User: An aspartate in a loop of my target, ATP synthase subunit delta from Gammaproteobacteria, faces a cluster of basic side chains on a 67-residue minibinder.

Target: MAELTTVARPYAKAAFQYAQEQGALNEWSAMLAFTSAAVSEPIVASIVENPAKTAQQQADVLVQLCSDAMDSTRRNFIALVAKNKRLSALPAIAELYESYKAELEKTVDVEVTSAFELDPQHSESLSSALQRRLGRGINLSTVVDPSLIGGVIIRAGDMVIDGSVKGKLAKLAEKLNS

Starting binder: SIMEKIEQAKIKLRSGNYTEKEARDIAHMLYLEKFLKEGGTEKEAEQLLKIRMKYSRPYDKWEKENQ

The predicted pose of the binder on its target:
């Protein structure tokens, strides 16, 4: 059990990296979920553990059972796992992959540009408000830019909120809906 | 029988009239023919077909439920 998790980690990291680079996190989730379930079926487990079968034969059974969830990259990943005799670790690989995916989805990087340094109380309030709005955890970084004269610019990925505010109650033109 | 289903898949393939999902189903049946030629039994091929059918419908549901 612990040995399967240890050997699974490099494959889970590789799968996660492939999925991120291709923008296919959900597709890889599906493929790993179905192949880990399939490899747990008794007949599939017996094929995967049979030393008389080639790695290609073992990979092919999973690829063909789960072909709706495959593309060339995902098929190649299963073939790689089979070549290294790690197909039985697919449930552990899937579990680790989901943990990496959950950690990514929990946080979003937010840059706050402010005319004045934010004290910790204001930073915490802003982080909480952004968390409620975005439904995700916030990695807040701050940059001081006196040219703003007052207020903040908030950047979260492609979303920009431009609120030039001097003091907590002052409000200026904002691009919240732009 | 499994052999009859393989033959029906070959007929469907030759017709040229199938969706992409049907093409994957046909490919699976051709894979089962190869499995049999490589020493697999018909009972094993039937079990593999049942497993594929077990997971085919849930893939669409899973895809919808993943954000």
């Amino acid at each position: 059990m612990a040995e399967l998790t240890t050997v699974a980690r490099p494959y889970a990291k590789a799968a996660f990296q492939y999925a991120q680079e291709q923008g296919a996190l959900n597709e890889w989730s599906a493929m790993l979920a179905f192949t880990s379930a399939a490899v747990s079926e008794p007949i599939v487990a017996s094929i995967v553990e049979n030393p008389a079968k080639t790695a290609q034969q073992q990979a092919d059974v999973l690829v063909q059972l789960c072909s709706d969830a495959m593309d060339s990259t995902r098929r190649n990943f299963i073939a790689l796992v089979a070549k290294n005799k790690r197909l039985s670790a697919l449930p552990a690989i899937a579990e680790l992959y989901e943990s990496y995916k959950a950690e990514l989805e929990k946080t979003v990087d937010v840059e706050v540009t402010s005319a004045f340094e934010l004290d910790p109380q204001h930073s915490e309030s802003l982080s909480s408000a952004l968390q409620r709005r975005l439904g995700r955890g916030i990695n807040l970084s701050t940059v001081v830019d006196p040219s703003l004269i007052g207020g903040v610019i908030i950047r979260a990925g492609d979303m920009v909120i431009d609120g030039s505010v001097k003091g907590k109650l002052a409000k200026l033109a904002e691009k919240l809906n732009s | 029988s499994i052999m009859e289903k393989i033959e029906q898949a070959k007929i469907k393939l030759r017709s040229g009239n199938y969706t992409e999902k049907e093409a994957r189903d046909i490919a699976h049946m051709l894979y089962l023919e190869k499995f049999l030629k490589e020493g697999g039994t018909e009972k094993e091929a039937e079990q593999l077909l049942k497993i594929r059918m077990k997971y085919s419908r849930p893939y669409d549901k899973w895809e919808k439920e993943n954000q």

How are substitutions in this binder judged?

Reply: Each mutant is compared with the template, meaning the best design so far. All structures and effects on binding are computed, not measured.

User: Should I expect Gln8 to Leu to leave binding intact, or change it?

Reply: Leave it intact, by prediction. Neither side chain makes steady contact with the target from this spot in helix 1. The template keeps Gln8.

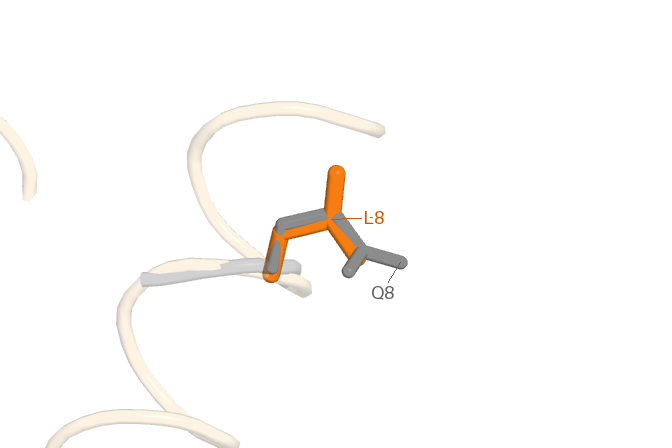
Gln8 to Leu, with the old side chain gray and the new one orange; target residues, blue in other close-ups, are too distant to appear. Throughout, dashed lines are the polar contacts of just the one model drawn; the description keeps to bonds found in a majority of the models.

User: Explain what His28 to Phe does to binding.

Reply: It greatly enhances predicted binding. In helix 2, histidine lies against the target's Gln64 and Leu65 and hydrogen-bonds to the Gln64 backbone. Phenylalanine loses that bond but keeps both neighbours, suggesting that this patch prefers a nonpolar partner. This mutant becomes the template.

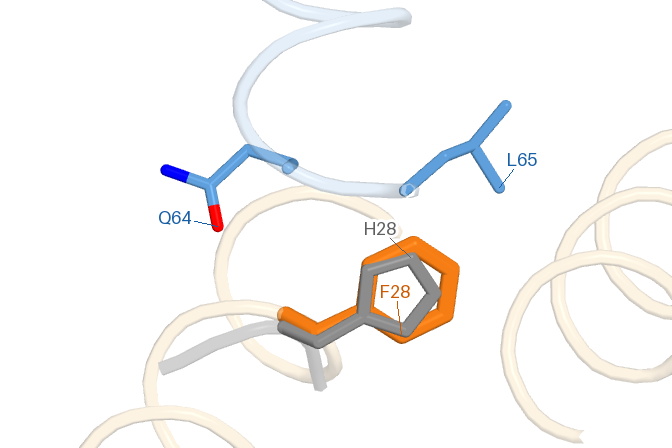
His28 to Phe, beside target Gln64 and Leu65.

User: Does Phe35 to Val make the binder stick better?

Reply: No, modelled binding stays roughly level. This helix 2 phenylalanine only grazes the target's Ile47, and valine has no steady contact, so there is probably little to lose. Phe35 stays.

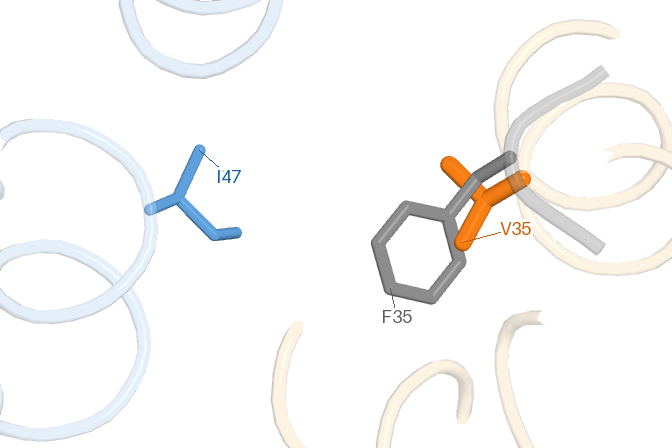
Phe35 to Val, with target Ile47.

User: Would Tyr55 to Leu change binding?

Reply: Yes, it is predicted to improve it. In helix 3, tyrosine rests on the target's Ala37 and Ala38 and hydrogen-bonds to Glu41, whereas leucine meets the target's Phe34. A wholly nonpolar side chain may suit this largely hydrophobic surface better, although contacts also shift elsewhere. Leu55 joins the template.

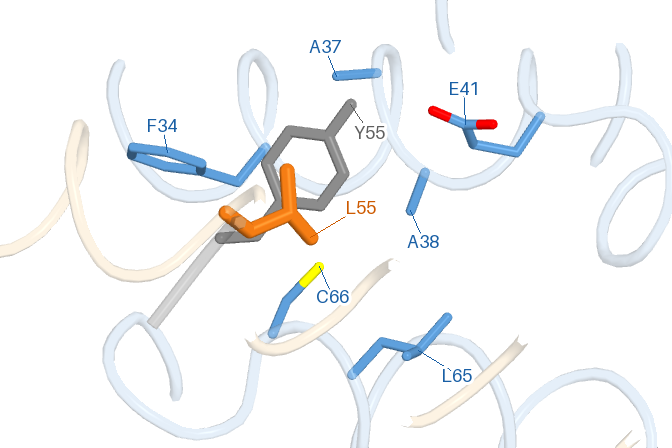
Tyr55 to Leu, among target Phe34, Ala37, Ala38 and Glu41.

User: What does Lys54 to Arg do?

Reply: It leaves computed binding about the same. Either positive side chain forms a salt bridge from helix 3 to the target's Glu41. Lys54 is retained.

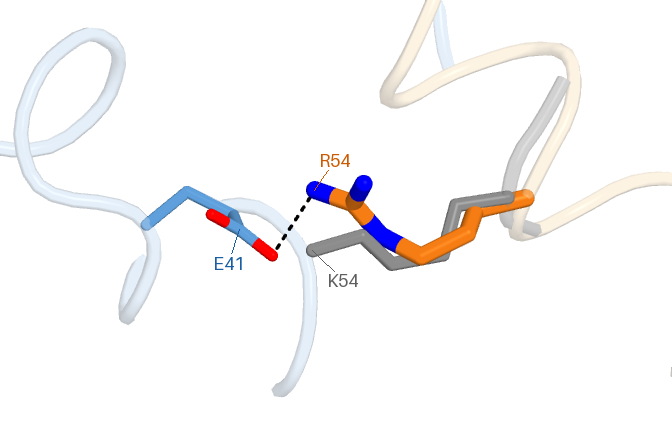
Lys54 to Arg, with target Glu41.

User: Does Ile51 to Met strengthen binding?

Reply: No, predicted binding is worse. Isoleucine in helix 3 touches the target's Glu41 and Leu65, and methionine reaches Ala38 and Val44 as well. The added contacts don't explain the decline, though fixing a more flexible chain in place may carry a cost. Ile51 stays.

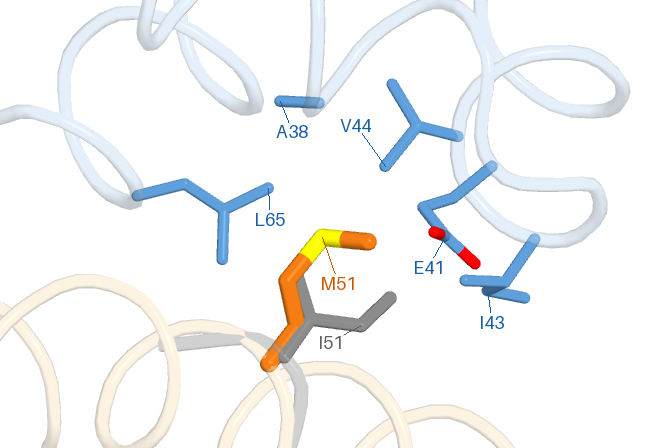
Ile51 to Met, among target Ala38, Glu41, Val44 and Leu65.

User: Should Pro58 to Ala leave binding intact, or change it?

Reply: Change it for the better, in the model. Both residues sit against the target's Phe34. The benefit may lie in helix 3 itself, since alanine supplies the backbone amide hydrogen that proline lacks. Ala58 is carried forward.

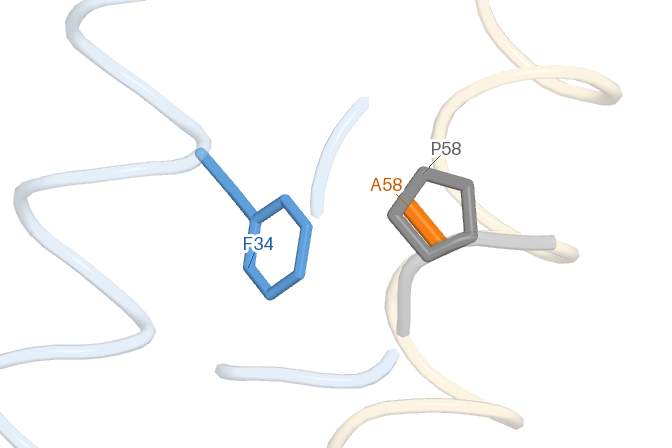
Pro58 to Ala, beside target Phe34.

User: Explain the effect of Leu55 to Phe.

Reply: Expected binding is essentially unchanged. In the current template, leucine leans on the target's Leu65. Phenylalanine also covers the target's Phe34, Ala37, Ala38 and Cys66, but the wider footprint brings no clear gain, so Leu55 remains.

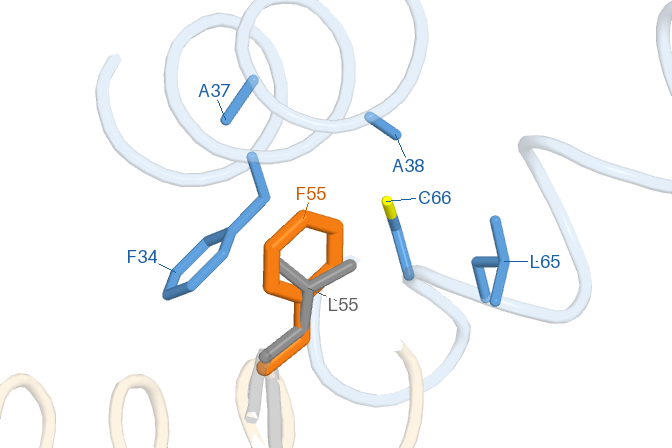
Leu55 to Phe, among target Phe34, Ala37, Ala38, Leu65 and Cys66.

User: Does Glu44 to Asp help the binder hold on?

Reply: No, the prediction hardly moves. Both acids contact the target's Ile43 from helix 3, so the shorter one apparently reaches far enough. The template keeps Glu44.

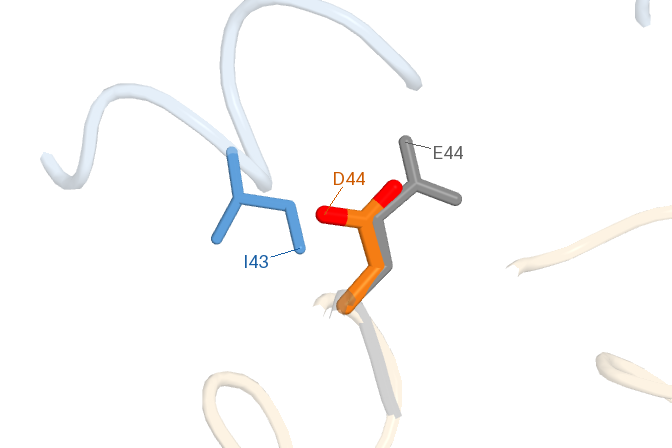
Glu44 to Asp, with target Ile43.

User: Would Arg52 to Leu preserve binding, or alter it?

Reply: It is predicted to make binding far worse. From helix 3, arginine forms a salt bridge with the target's Asp68, hydrogen-bonds to Ser67 and the Gln64 backbone, and lies against Leu65. Leucine cannot supply those polar interactions, which probably explains the loss. The mutant cannot be placed reliably on the target, so its contacts are unknown. Arg52 stays.

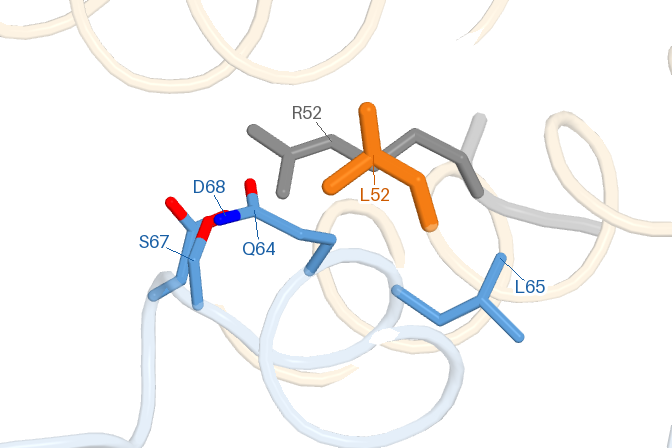
Arg52 to Leu, overlaid on the template's pose, with target Gln64, Leu65, Ser67 and Asp68.

User: What happens with Leu55 to Ile?

Reply: Modelled binding is much the same. Isoleucine keeps leucine's contact with the target's Leu65 and adds Phe34 and Cys66, suggesting that either branching pattern fits. Leu55 is kept.

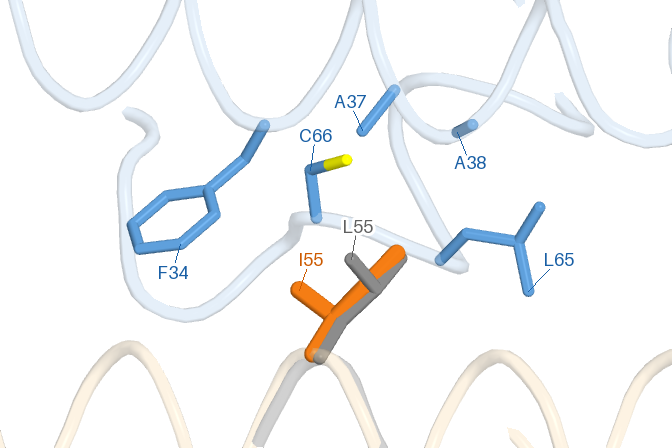
Leu55 to Ile, near target Phe34, Leu65 and Cys66.

User: Is binding any tighter with Glu38 to Asp?

Reply: No, it is predicted to stay about level. Glutamate in helix 2 hydrogen-bonds to the target's Gln57, which the shorter aspartate merely brushes. That bond seems to contribute little. Glu38 remains.

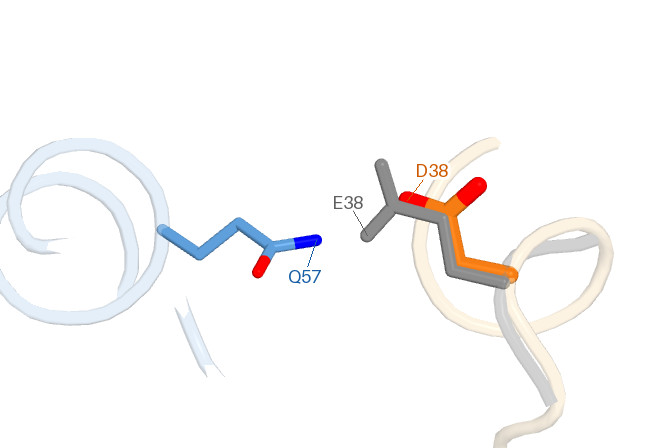
Glu38 to Asp, with target Gln57.

User: Should I expect Leu55 to Met to change binding?

Reply: No, computed binding holds steady, and Leu55 stays. Methionine touches the target's Phe34 and Cys66 in addition to Leu65. Since leucine, phenylalanine, isoleucine and methionine fare alike, tyrosine's drawback may be its hydroxyl rather than its ring, though that comparison comes from an earlier template.

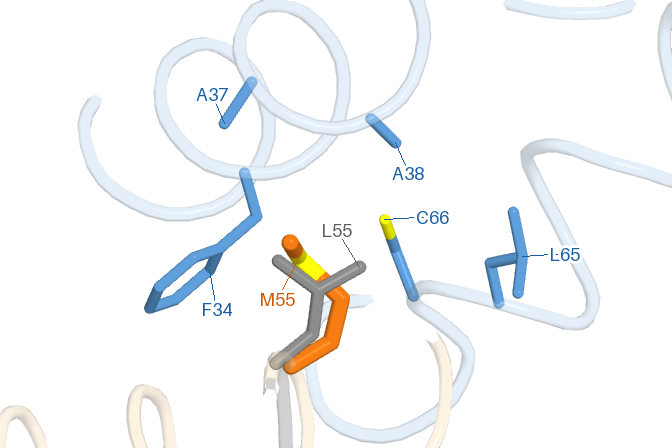
Leu55 to Met, near target Phe34, Leu65 and Cys66.

User: Explain what Lys54 to Arg does on the current template.

Reply: It again leaves predicted binding unchanged. Lysine now scarcely reaches the target's Glu41, while arginine restores the salt bridge. Competition from water may limit the value of that pairing. Lys54 is kept.

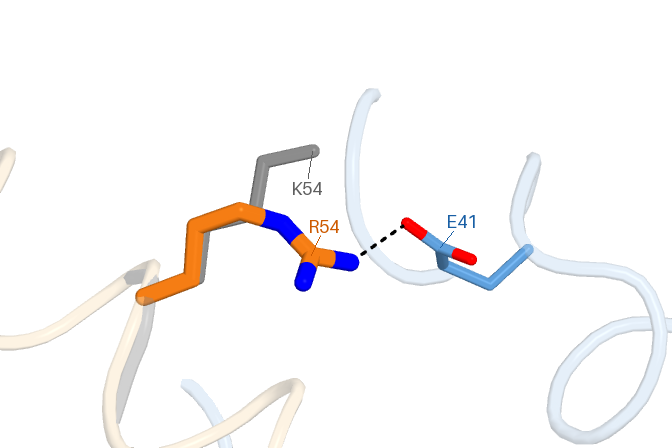
Lys54 to Arg, beside target Glu41.

User: Does Ser56 to Lys make the binder stick better?

Reply: No, expected binding stays roughly where it is. Serine in helix 3 hydrogen-bonds to the target's Asp68, whereas lysine makes only glancing contact, and the binder's Lys21 loses its salt bridge to that aspartate. Extra positive charge here seems to offer no net benefit, and Ser56 remains.

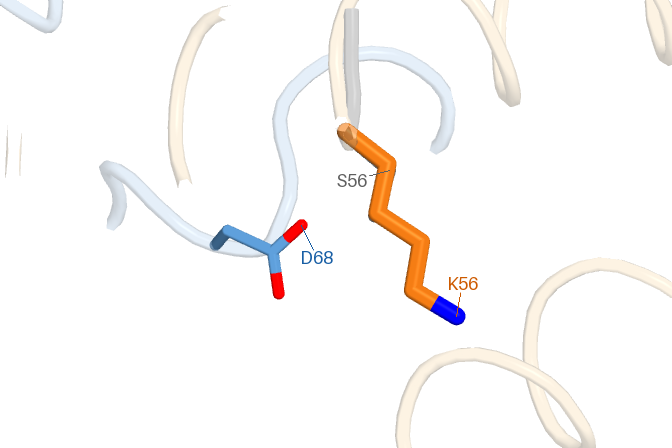
Ser56 to Lys, with target Asp68.

User: Would Ala58 to Gly leave binding intact, or change it?

Reply: Leave it intact, according to the model. Glycine gives up most of alanine's contact with the target's Phe34, while the binder's Trp62 gains contact with that ring. This fits the idea that removing proline matters more than adding alanine's methyl group. Ala58 stays.

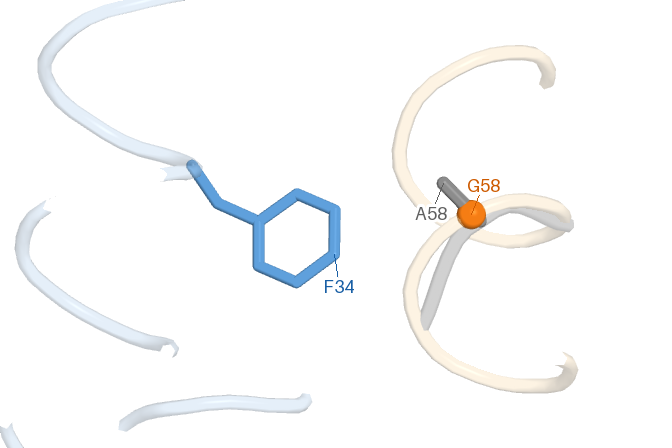
Ala58 to Gly, beside target Phe34.

User: What does Phe28 to Leu do to binding?

Reply: It makes little predicted difference. Leucine keeps the contact with the target's Gln64 but loses Leu65, which the binder's Leu48 now touches. Nonpolar character therefore seems more important here than an aromatic ring. The template keeps Phe28.

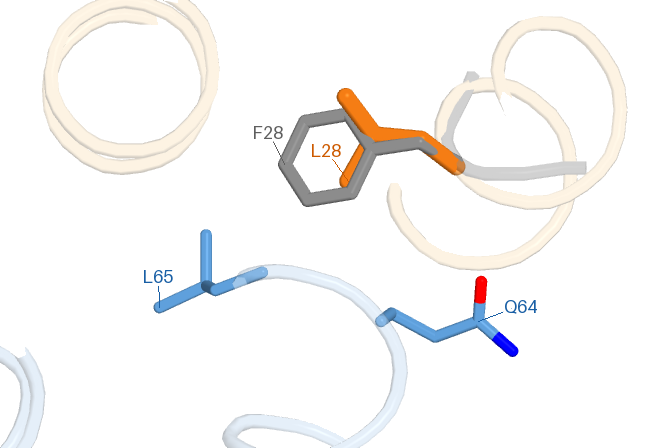
Phe28 to Leu, with target Gln64 and Leu65.

User: Which design comes out best overall?

Reply: The one combining His28 to Phe, Tyr55 to Leu and Pro58 to Ala. It is predicted to bind far better than the starting binder, and its interface is modelled with confidence.

Final binder: SIMEKIEQAKIKLRSGNYTEKEARDIAFMLYLEKFLKEGGTEKEAEQLLKIRMKLSRAYDKWEKENQ

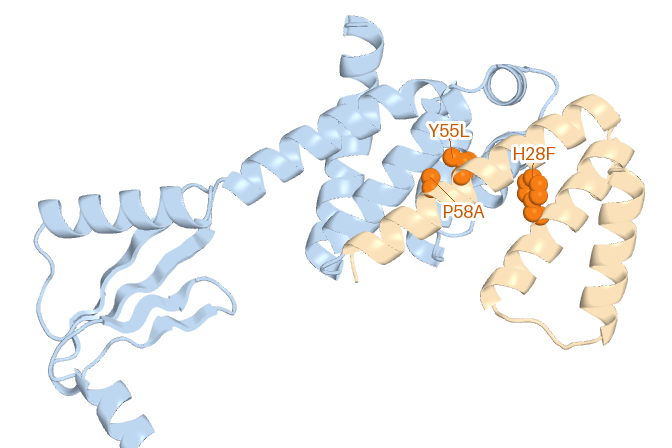
The final complex, with the target pale blue, the binder pale orange and side chains that differ from the start as orange spheres.

User: What does this target want from a binder?

Reply: The predictions favor a polar anchor beside a nonpolar face, presented by helices 2 and 3. The binder's Arg52 appears to be that anchor, engaging the target's loop at Ser67 and Asp68. The binder's Lys21, Arg24 and Tyr59 also meet that aspartate, though no substitution tests them.

Around the target's Gln64, Leu65 and Phe34, the predictions favor hydrophobic binder residues: phenylalanine or leucine at position 28, isoleucine at 51, and leucine, isoleucine, methionine or phenylalanine at 55. Alanine or glycine suits position 58, while positions 35, 38, 44, 54 and 56 tolerate the substitutions tried.

They argue against leucine at 52 above all, and also against histidine at 28, methionine at 51, tyrosine at 55 and proline at 58. A wider footprint or an extra salt bridge is not enough by itself to improve predicted binding.